Interviewer: The target is an ABM domain-containing protein from Micrococcaceae: MFARVSTYRPAPDSTGAPSGETVNQVLALPGCRGIYYLLGKANTSLSITLWDDEEALAGSRQEADRIRSETSAEQHMEVLGVDEFDVLVQHLKE

The starting antibody Fv, numbered sequentially along each chain, is: VH: QVQLLQSGAELVRPGASVTLSCKASGYSLNAGGFHWVKQTPVRGLDWIGAFNPVLNYTASNQKVKGRAILTADKSSSTAYMELRSLTSEDSAVYYCTRLDPTSNTRVWGTGTTVTVSS VL: DVLMTQTPLSLPVSLGGQASISCRSSQSLADTEGHIYLEWYLQKPGQSPKLLIYKVSNRASGVPDRFSGSGSGTDFTLKISRVETEDLGVYYCFQSTKEPSTFGGGTKLEIK

Structure prediction before any mutation:
Amino acid sequence: MFARVSTYRPAPDSTGAPSGETVNQVLALPGCRGIYYLLGKANTSLSITLWDDEEALAGSRQEADRIRSETSAEQHMEVLGVDEFDVLVQHLKE
Amino acid sequence: QVQLLQSGAELVRPGASVTLSCKASGYSLNAGGFHWVKQTPVRGLDWIGAFNPVLNYTASNQKVKGRAILTADKSSSTAYMELRSLTSEDSAVYYCTRLDPTSNTRVWGTGTTVTVSS
Amino acid sequence: DVLMTQTPLSLPVSLGGQASISCRSSQSLADTEGHIYLEWYLQKPGQSPKLLIYKVSNRASGVPDRFSGSGSGTDFTLKISRVETEDLGVYYCFQSTKEPSTFGGGTKLEIK
């Protein structure tokens, strides 16, 4: 399991969340296992996307970059960074 | 279709406070935050501050720092600006404005005239 | 703060003529993704401001195609072809890319 974590700074005009259409576009990418969108207390937000394997993570980069650019423009969010991770431990209850 | 309804004109004395309101109608719950804009003949339009209740975001410009309190009530879709320690330089028309980022439609309120007179 | 400098301050035009209004920022208005949140507003006498152009060059709904916006970096322009009496008023540029958001000083469009 692999993850891509994007960090944003929302502007006052932001609605605070991506559209359902944006979420569906991400979930439709090959090997995508899910998405979290998190709002922090210090005027930051994160998206965390989960991928089956390293090939799926790498193969999604170009389209994920396009989706992120379109979404950040629509939602008035500045992209602060994009980082990729190996998921070493995953335990979700129920 | 979408409107921002602002409270009525205010006549106040120097040193007093005033609270202005801005009620959104016809907006979805996912619309952006509320901005407040001051207008005088000399300076034109001047951005005062913004409050986004979803983000819990507040900011104001340096001219009103510490005197302006920006809040909103999500349930009534109403934004408020309390401006304290008024002087004659605060006499202006105050607008509220809000963006619907889905349609890229920005709506302005009708404005509230504040007159500070001794 | 980002300073927005509009020129000219007053712009006399003939009906049917063309107007060009400049807005310059003290720093680049592009964010890390290259997005620029620069808007143009018209305020007619006795009315609230009205959005004409958003994100540099996009016309707001109901705005005639004789209005066009352009620019990048720090240099932005609003052009108005075939000026009509309904176009008279004060034009403002506004940026919300950099906090705090700031307006230009305004340009009064008037009949000479």

Designer: Every structure and effect on binding here comes from computation, not experiment.

Interviewer: Light-chain Thr32 rests against the target's Glu78 and hydrogen-bonds to its Val79 backbone. After Thr32 to Ser, does the antibody bind more or less avidly?

Designer: Less avidly, the prediction says, and no reliable pose emerges. Serine keeps the hydroxyl but lacks the methyl, which may help seat it against this strand.

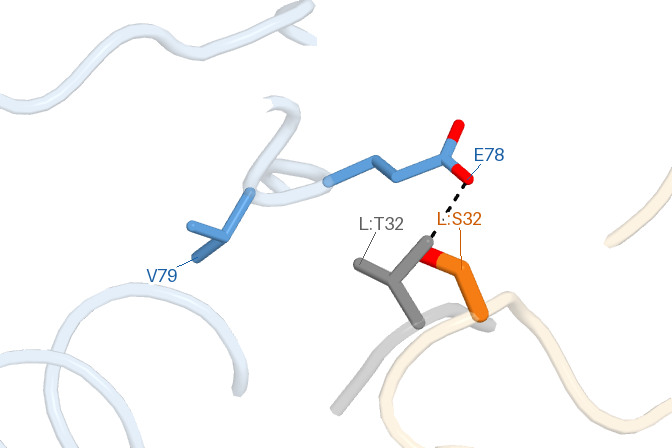
Light-chain Thr32 to Ser near Glu78 and Val79, with the old side chain gray, the new one orange and target residues blue. Each close-up shows one of several predicted models, with close polar atoms joined by dashes; a bond that most other predictions lack is treated as absent in the text.

Interviewer: Heavy-chain Arg106 forms a salt bridge with the target's Asp13, while light-chain Tyr37 hydrogen-bonds to the Ser72 and Ala73 backbone and contacts Ala73 and His76. Would Arg106 to Gln with Tyr37 to Arg be a gain or a loss?

Designer: A predicted loss. Gln106 finds no steady partner, and Arg37 keeps only His76. Heavy-chain Gly33 also loses its bond to Pro12, while heavy-chain His35 loses its bond and Leu99 its contact to Asp13. Removing Asp13's countercharge may loosen that loop, though either mutation could be responsible.

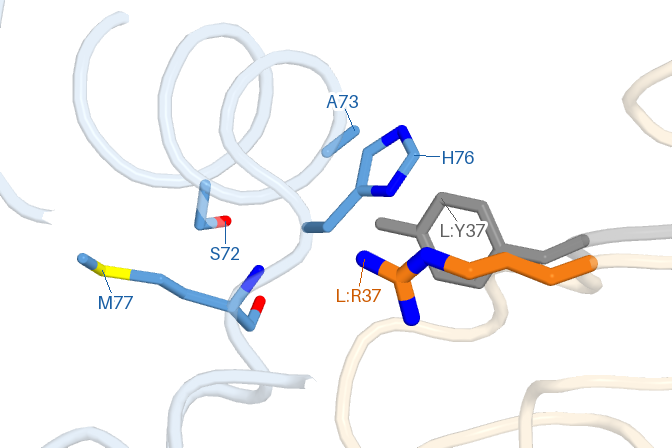
Light-chain Tyr37 to Arg near Ser72, Ala73 and His76.

Interviewer: Back at light-chain Thr32, beside Glu78 and Val79, can Thr32 to Phe out-bind the parent sequence?

Designer: No, it is predicted to fall short, with its placement uncertain. The ring cannot replace the hydroxyl's hydrogen bond, which probably matters.

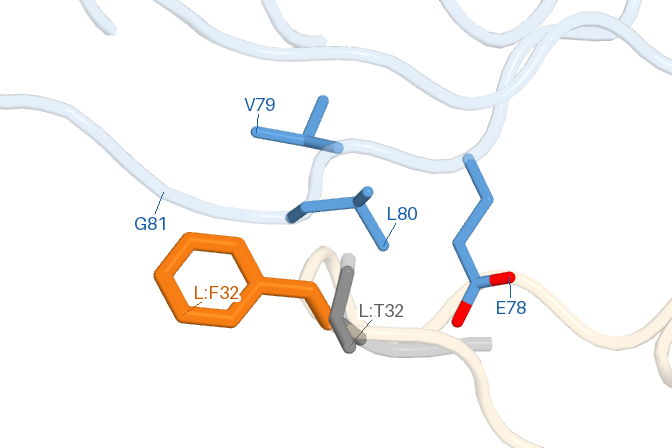
Light-chain Thr32 to Phe near Glu78 and Val79.

Interviewer: Heavy-chain Ala50 touches the target's Pro12, and heavy-chain Pro101 its Thr15. After Ala50 to Phe with Pro101 to Ser, is binding more or less avid?

Designer: Less avid in the model, which offers no dependable pose. Phenylalanine might crowd Pro12, or serine might give Thr15 too little nonpolar surface.

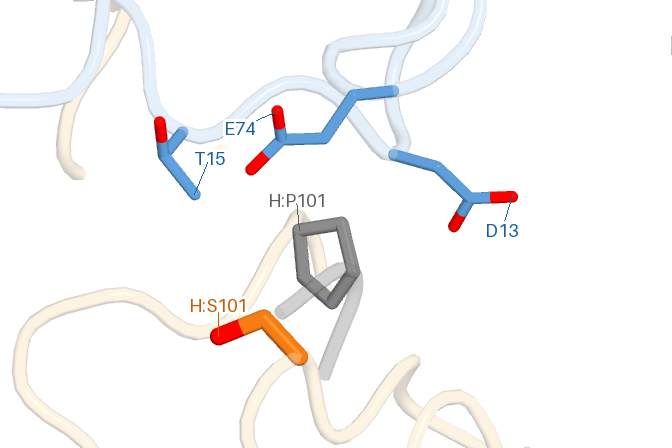
Heavy-chain Pro101 to Ser, overlaid on the parent pose near Asp13, Thr15 and Glu74.

Interviewer: Heavy-chain Val54 grazes the target's Thr15 and Leu39, and light-chain Lys55 hydrogen-bonds to the Ala73 backbone. Is Val54 to Tyr with Lys55 to Asn a gain or a loss?

Designer: A large predicted loss, with no trustworthy structure. The shorter asparagine may not reach Ala73, but the tyrosine could contribute too.

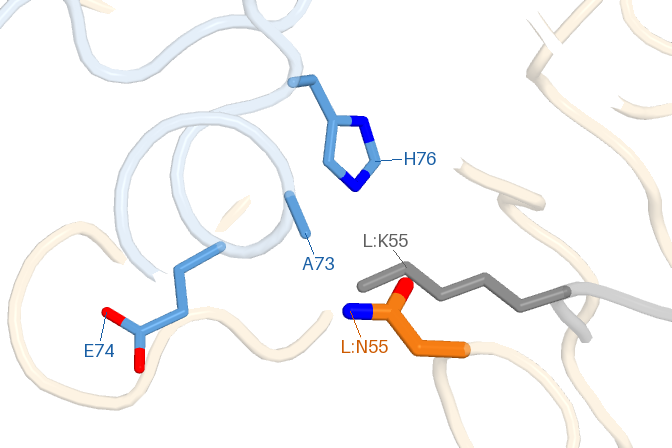
Light-chain Lys55 to Asn near Ala73, Glu74 and His76.

Interviewer: Take that lightly touching Val54 and the strand-bound Thr32 together. Can heavy-chain Val54 to Arg with light-chain Thr32 to Tyr beat the parent sequence?

Designer: No, it should fall short, and its pose is unresolved. Tyrosine's hydroxyl probably sits too far out to stand in for threonine's. Arginine's share is unknown.

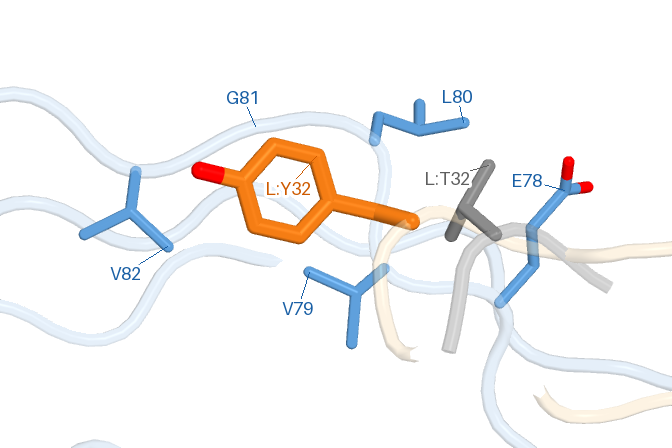
Light-chain Thr32 to Tyr near Glu78, Val79 and Leu80.

Interviewer: Heavy-chain Pro101, on Thr15, is now paired with light-chain Thr32, on Glu78 and Val79. After Pro101 to Leu with Thr32 to Ser, is binding more or less avid?

Designer: Apparently neither; predicted binding looks about unchanged. Leu101 contacts Ser14 and Thr15, while Ser32 keeps the Val79 bond but loses Glu78. Since serine alone hurt, leucine's extra reach plausibly compensates. The parent sequence stays.

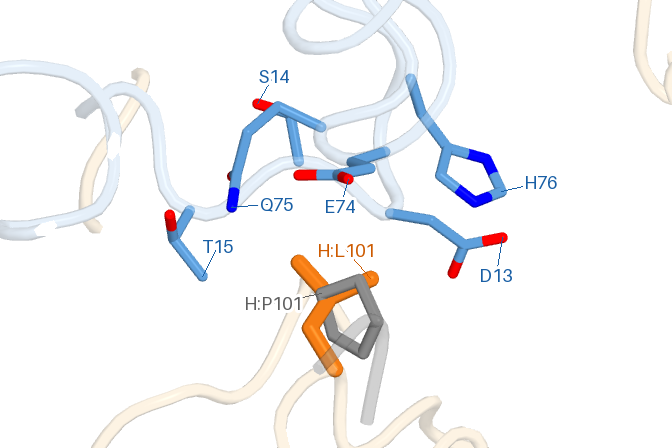
Heavy-chain Pro101 to Leu near Ser14, Thr15 and Gln75.

Interviewer: Heavy-chain Gly33 makes a backbone-to-backbone hydrogen bond with the target's Pro12. Would Gly33 to Trp be a gain or a loss?

Designer: A large computed loss, without a credible pose. Such close backbone approach probably leaves no room for an indole.

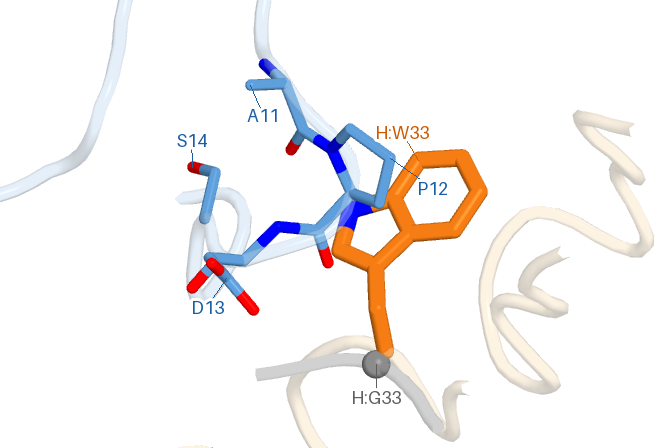
Heavy-chain Gly33 to Trp, overlaid on the parent pose near Pro12 and Asp13.

Interviewer: Heavy-chain Leu99 lies against the target's Asp13 and His76, and light-chain Asp31 against Glu78. Can Leu99 to Tyr with Asp31 to Arg out-bind the parent sequence?

Designer: No, it is predicted to fall far short, and cannot be placed reliably. Arginine looks complementary to Glu78, but any benefit is hidden. Tyrosine may fit poorly between the target's loops.

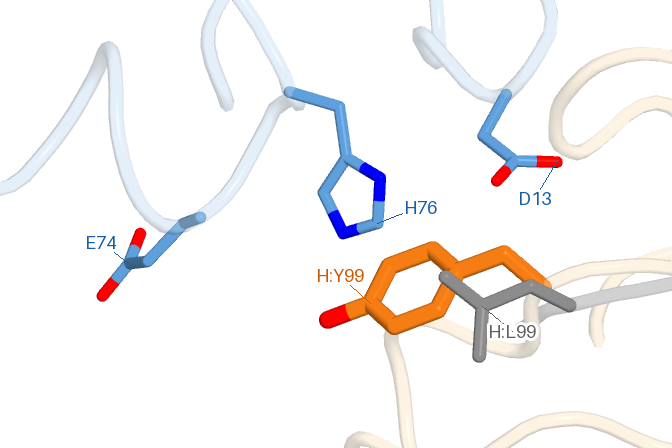
Heavy-chain Leu99 to Tyr near Asp13, Glu74 and His76.

Interviewer: Consider heavy-chain Gly33, bonded to Pro12, and Leu99, between Asp13 and His76. After Gly33 to Asn with Leu99 to Asn, is binding more or less avid?

Designer: Much less avid, the prediction suggests, with no settled pose. Even a modest side chain may obstruct position 33, and position 99 loses hydrophobic packing. Their effects cannot be separated.

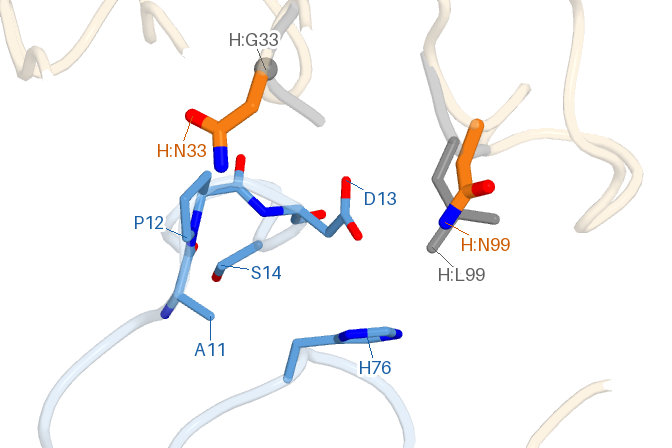
Heavy-chain Gly33 to Asn and Leu99 to Asn, overlaid on the parent pose near Pro12, Asp13 and His76.

Interviewer: At light-chain Thr32, facing Glu78 and Val79, would Thr32 to Met be a gain or a loss?

Designer: A modelled loss, with the geometry uncertain. Methionine is flexible but has no hydroxyl. Threonine seems to suit this strand by combining a short hydrogen-bonding group with compact packing.

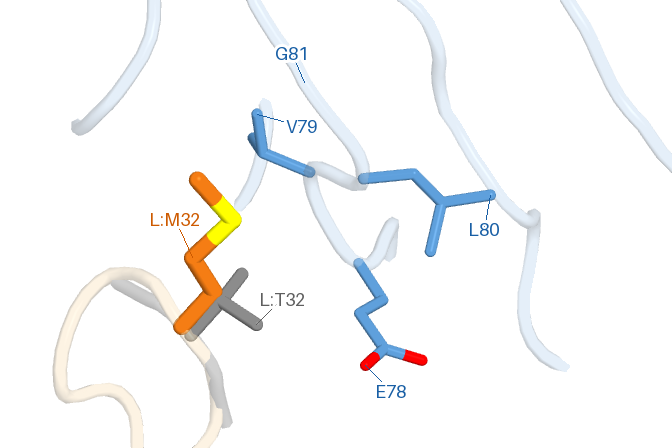
Light-chain Thr32 to Met near Glu78 and Val79.

Interviewer: Heavy-chain Gly32 skims the target's loop from Pro12 to Thr15, and heavy-chain Tyr57 contacts Pro12. Can Gly32 to Trp with Tyr57 to Gln beat the parent sequence?

Designer: No, it is expected to fall far short, and no convincing pose appears. Tryptophan may crowd the loop, while glutamine removes a ring from Pro12.

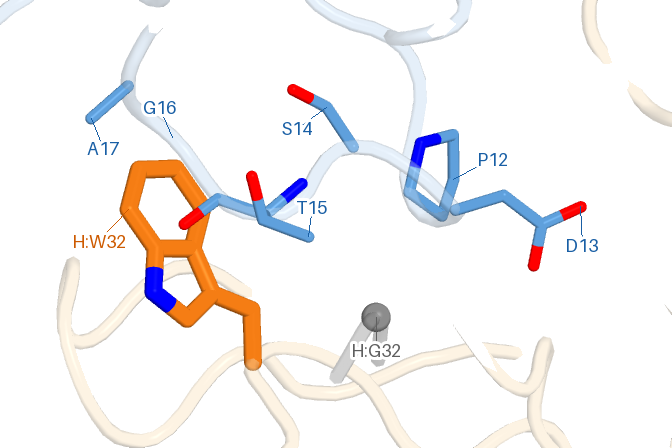
Heavy-chain Gly32 to Trp, overlaid on the parent pose near Pro12, Asp13, Ser14 and Thr15.

Interviewer: Now that Pro12 contact is changed alone. After heavy-chain Tyr57 to Asp, is binding more or less avid?

Designer: Far less avid by prediction, with the arrangement unclear. Aromatic faces pack well against proline, and a short, charged side chain is probably a poor substitute.

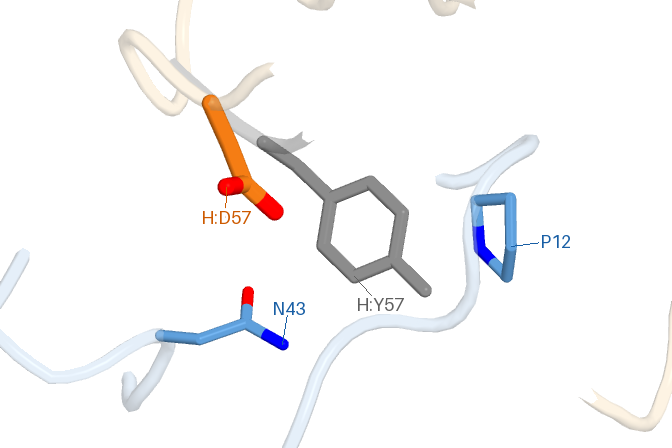
Heavy-chain Tyr57 to Asp near Pro12 and Asn43.

Interviewer: Light-chain His35 hydrogen-bonds to the target's Ser69, through side chain and backbone, and lies along Ser69, Ser72 and Ala73. Heavy-chain Leu99 touches Asp13 and His76. Is His35 to Leu with Leu99 to His a gain or a loss?

Designer: A predicted loss, lacking a firm pose. Leucine cannot make those bonds to the helix, and histidine may be too polar at position 99. Either could explain it.

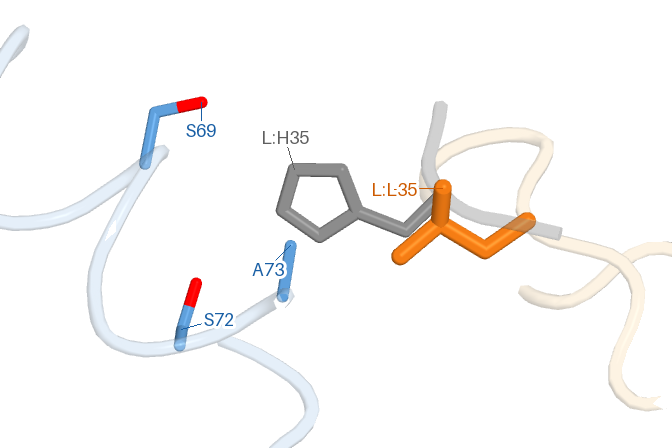
Light-chain His35 to Leu near Ser69, Ser72 and Ala73.

Interviewer: Heavy-chain Pro101 touches Thr15, and light-chain Tyr37 bonds to the Ser72 and Ala73 backbone while contacting Ala73 and His76. Can Pro101 to Leu with Tyr37 to Phe out-bind the parent sequence?

Designer: Yes, in the prediction it can, and both mutations enter the parent sequence. Leu101 spans Thr15 and Gln75. Phe37 gives up the hydrogen bonds but stays against Ala73 and His76, so the ring may matter more than the hydroxyl. Leucine's reach probably helps, although neither mutation is tried alone.

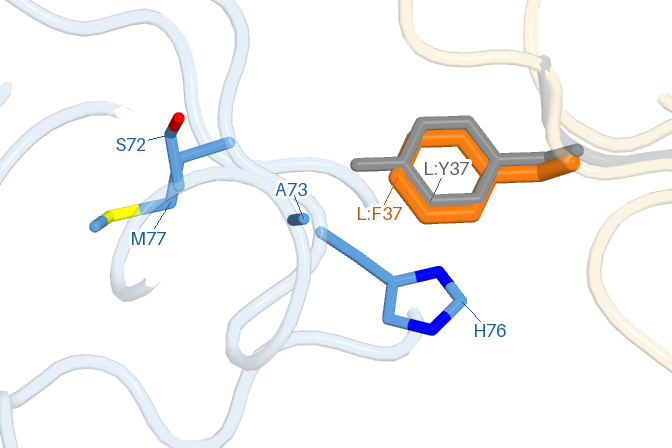
Light-chain Tyr37 to Phe near Ser72, Ala73 and His76.

Interviewer: Light-chain Ser101 has no consistent target contact. After Ser101 to Tyr on this new parent sequence, is binding more or less avid?

Designer: More avid, the model suggests, so it is kept. Tyr101 reaches the target's Pro12, probably adding aromatic packing where serine was too short.

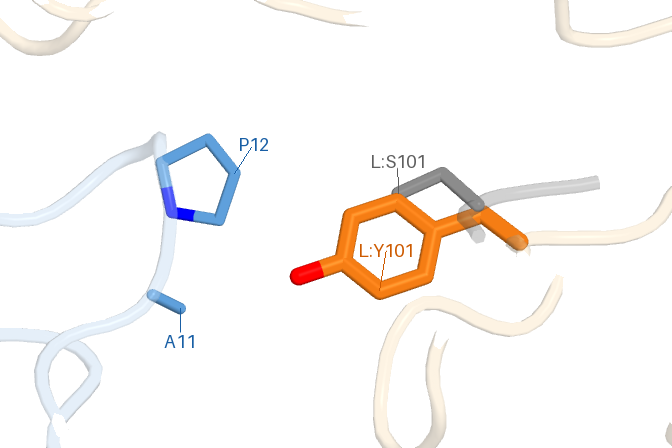
Light-chain Ser101 to Tyr near Ala11 and Pro12.

Interviewer: Which design comes out best overall?

Designer: The one combining heavy-chain Pro101 to Leu with light-chain Tyr37 to Phe and Ser101 to Tyr. Its predicted binding is far better than the starting antibody's, with moderate confidence in the interface.

Its sequence is: VH: QVQLLQSGAELVRPGASVTLSCKASGYSLNAGGFHWVKQTPVRGLDWIGAFNPVLNYTASNQKVKGRAILTADKSSSTAYMELRSLTSEDSAVYYCTRLDLTSNTRVWGTGTTVTVSS VL: DVLMTQTPLSLPVSLGGQASISCRSSQSLADTEGHIFLEWYLQKPGQSPKLLIYKVSNRASGVPDRFSGSGSGTDFTLKISRVETEDLGVYYCFQSTKEPYTFGGGTKLEIK

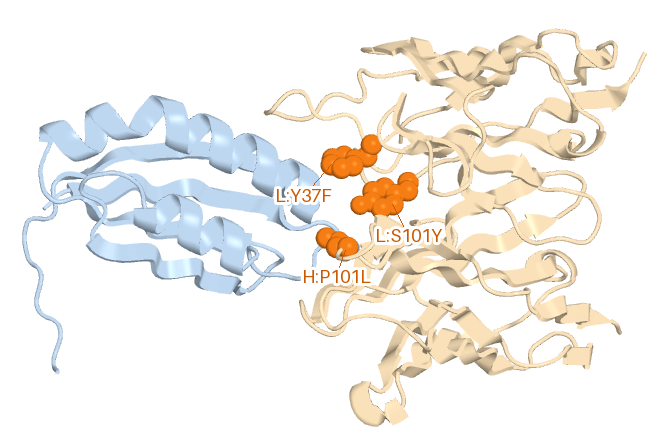
The final complex, with the target pale blue, the antibody pale orange and the changed side chains as orange spheres.

Interviewer: What does this target want from a binder?

Designer: The predictions favor surrounding its Pro12 with aromatic rings, heavy-chain Tyr57 and light-chain Tyr101, while heavy-chain Gly33 lets the backbones meet. Asp13 is held by heavy-chain His35 and positively charged Arg106. Leucines at heavy-chain 99 and 101 link that loop to His76 and Gln75.

On the light chain, they favor a ring at 37 against His76 and compact Thr32 bonding to Val79, with His35 and Lys55 retained as hydrogen-bond partners for Ser69 and Ala73.

They disfavor bulk at heavy-chain 33, aspartate at heavy-chain 57 and replacing light-chain Thr32. Enlarging heavy-chain Gly32 or Ala50, replacing Leu99 or neutralizing Arg106 also looks risky, though that evidence comes only from paired mutations.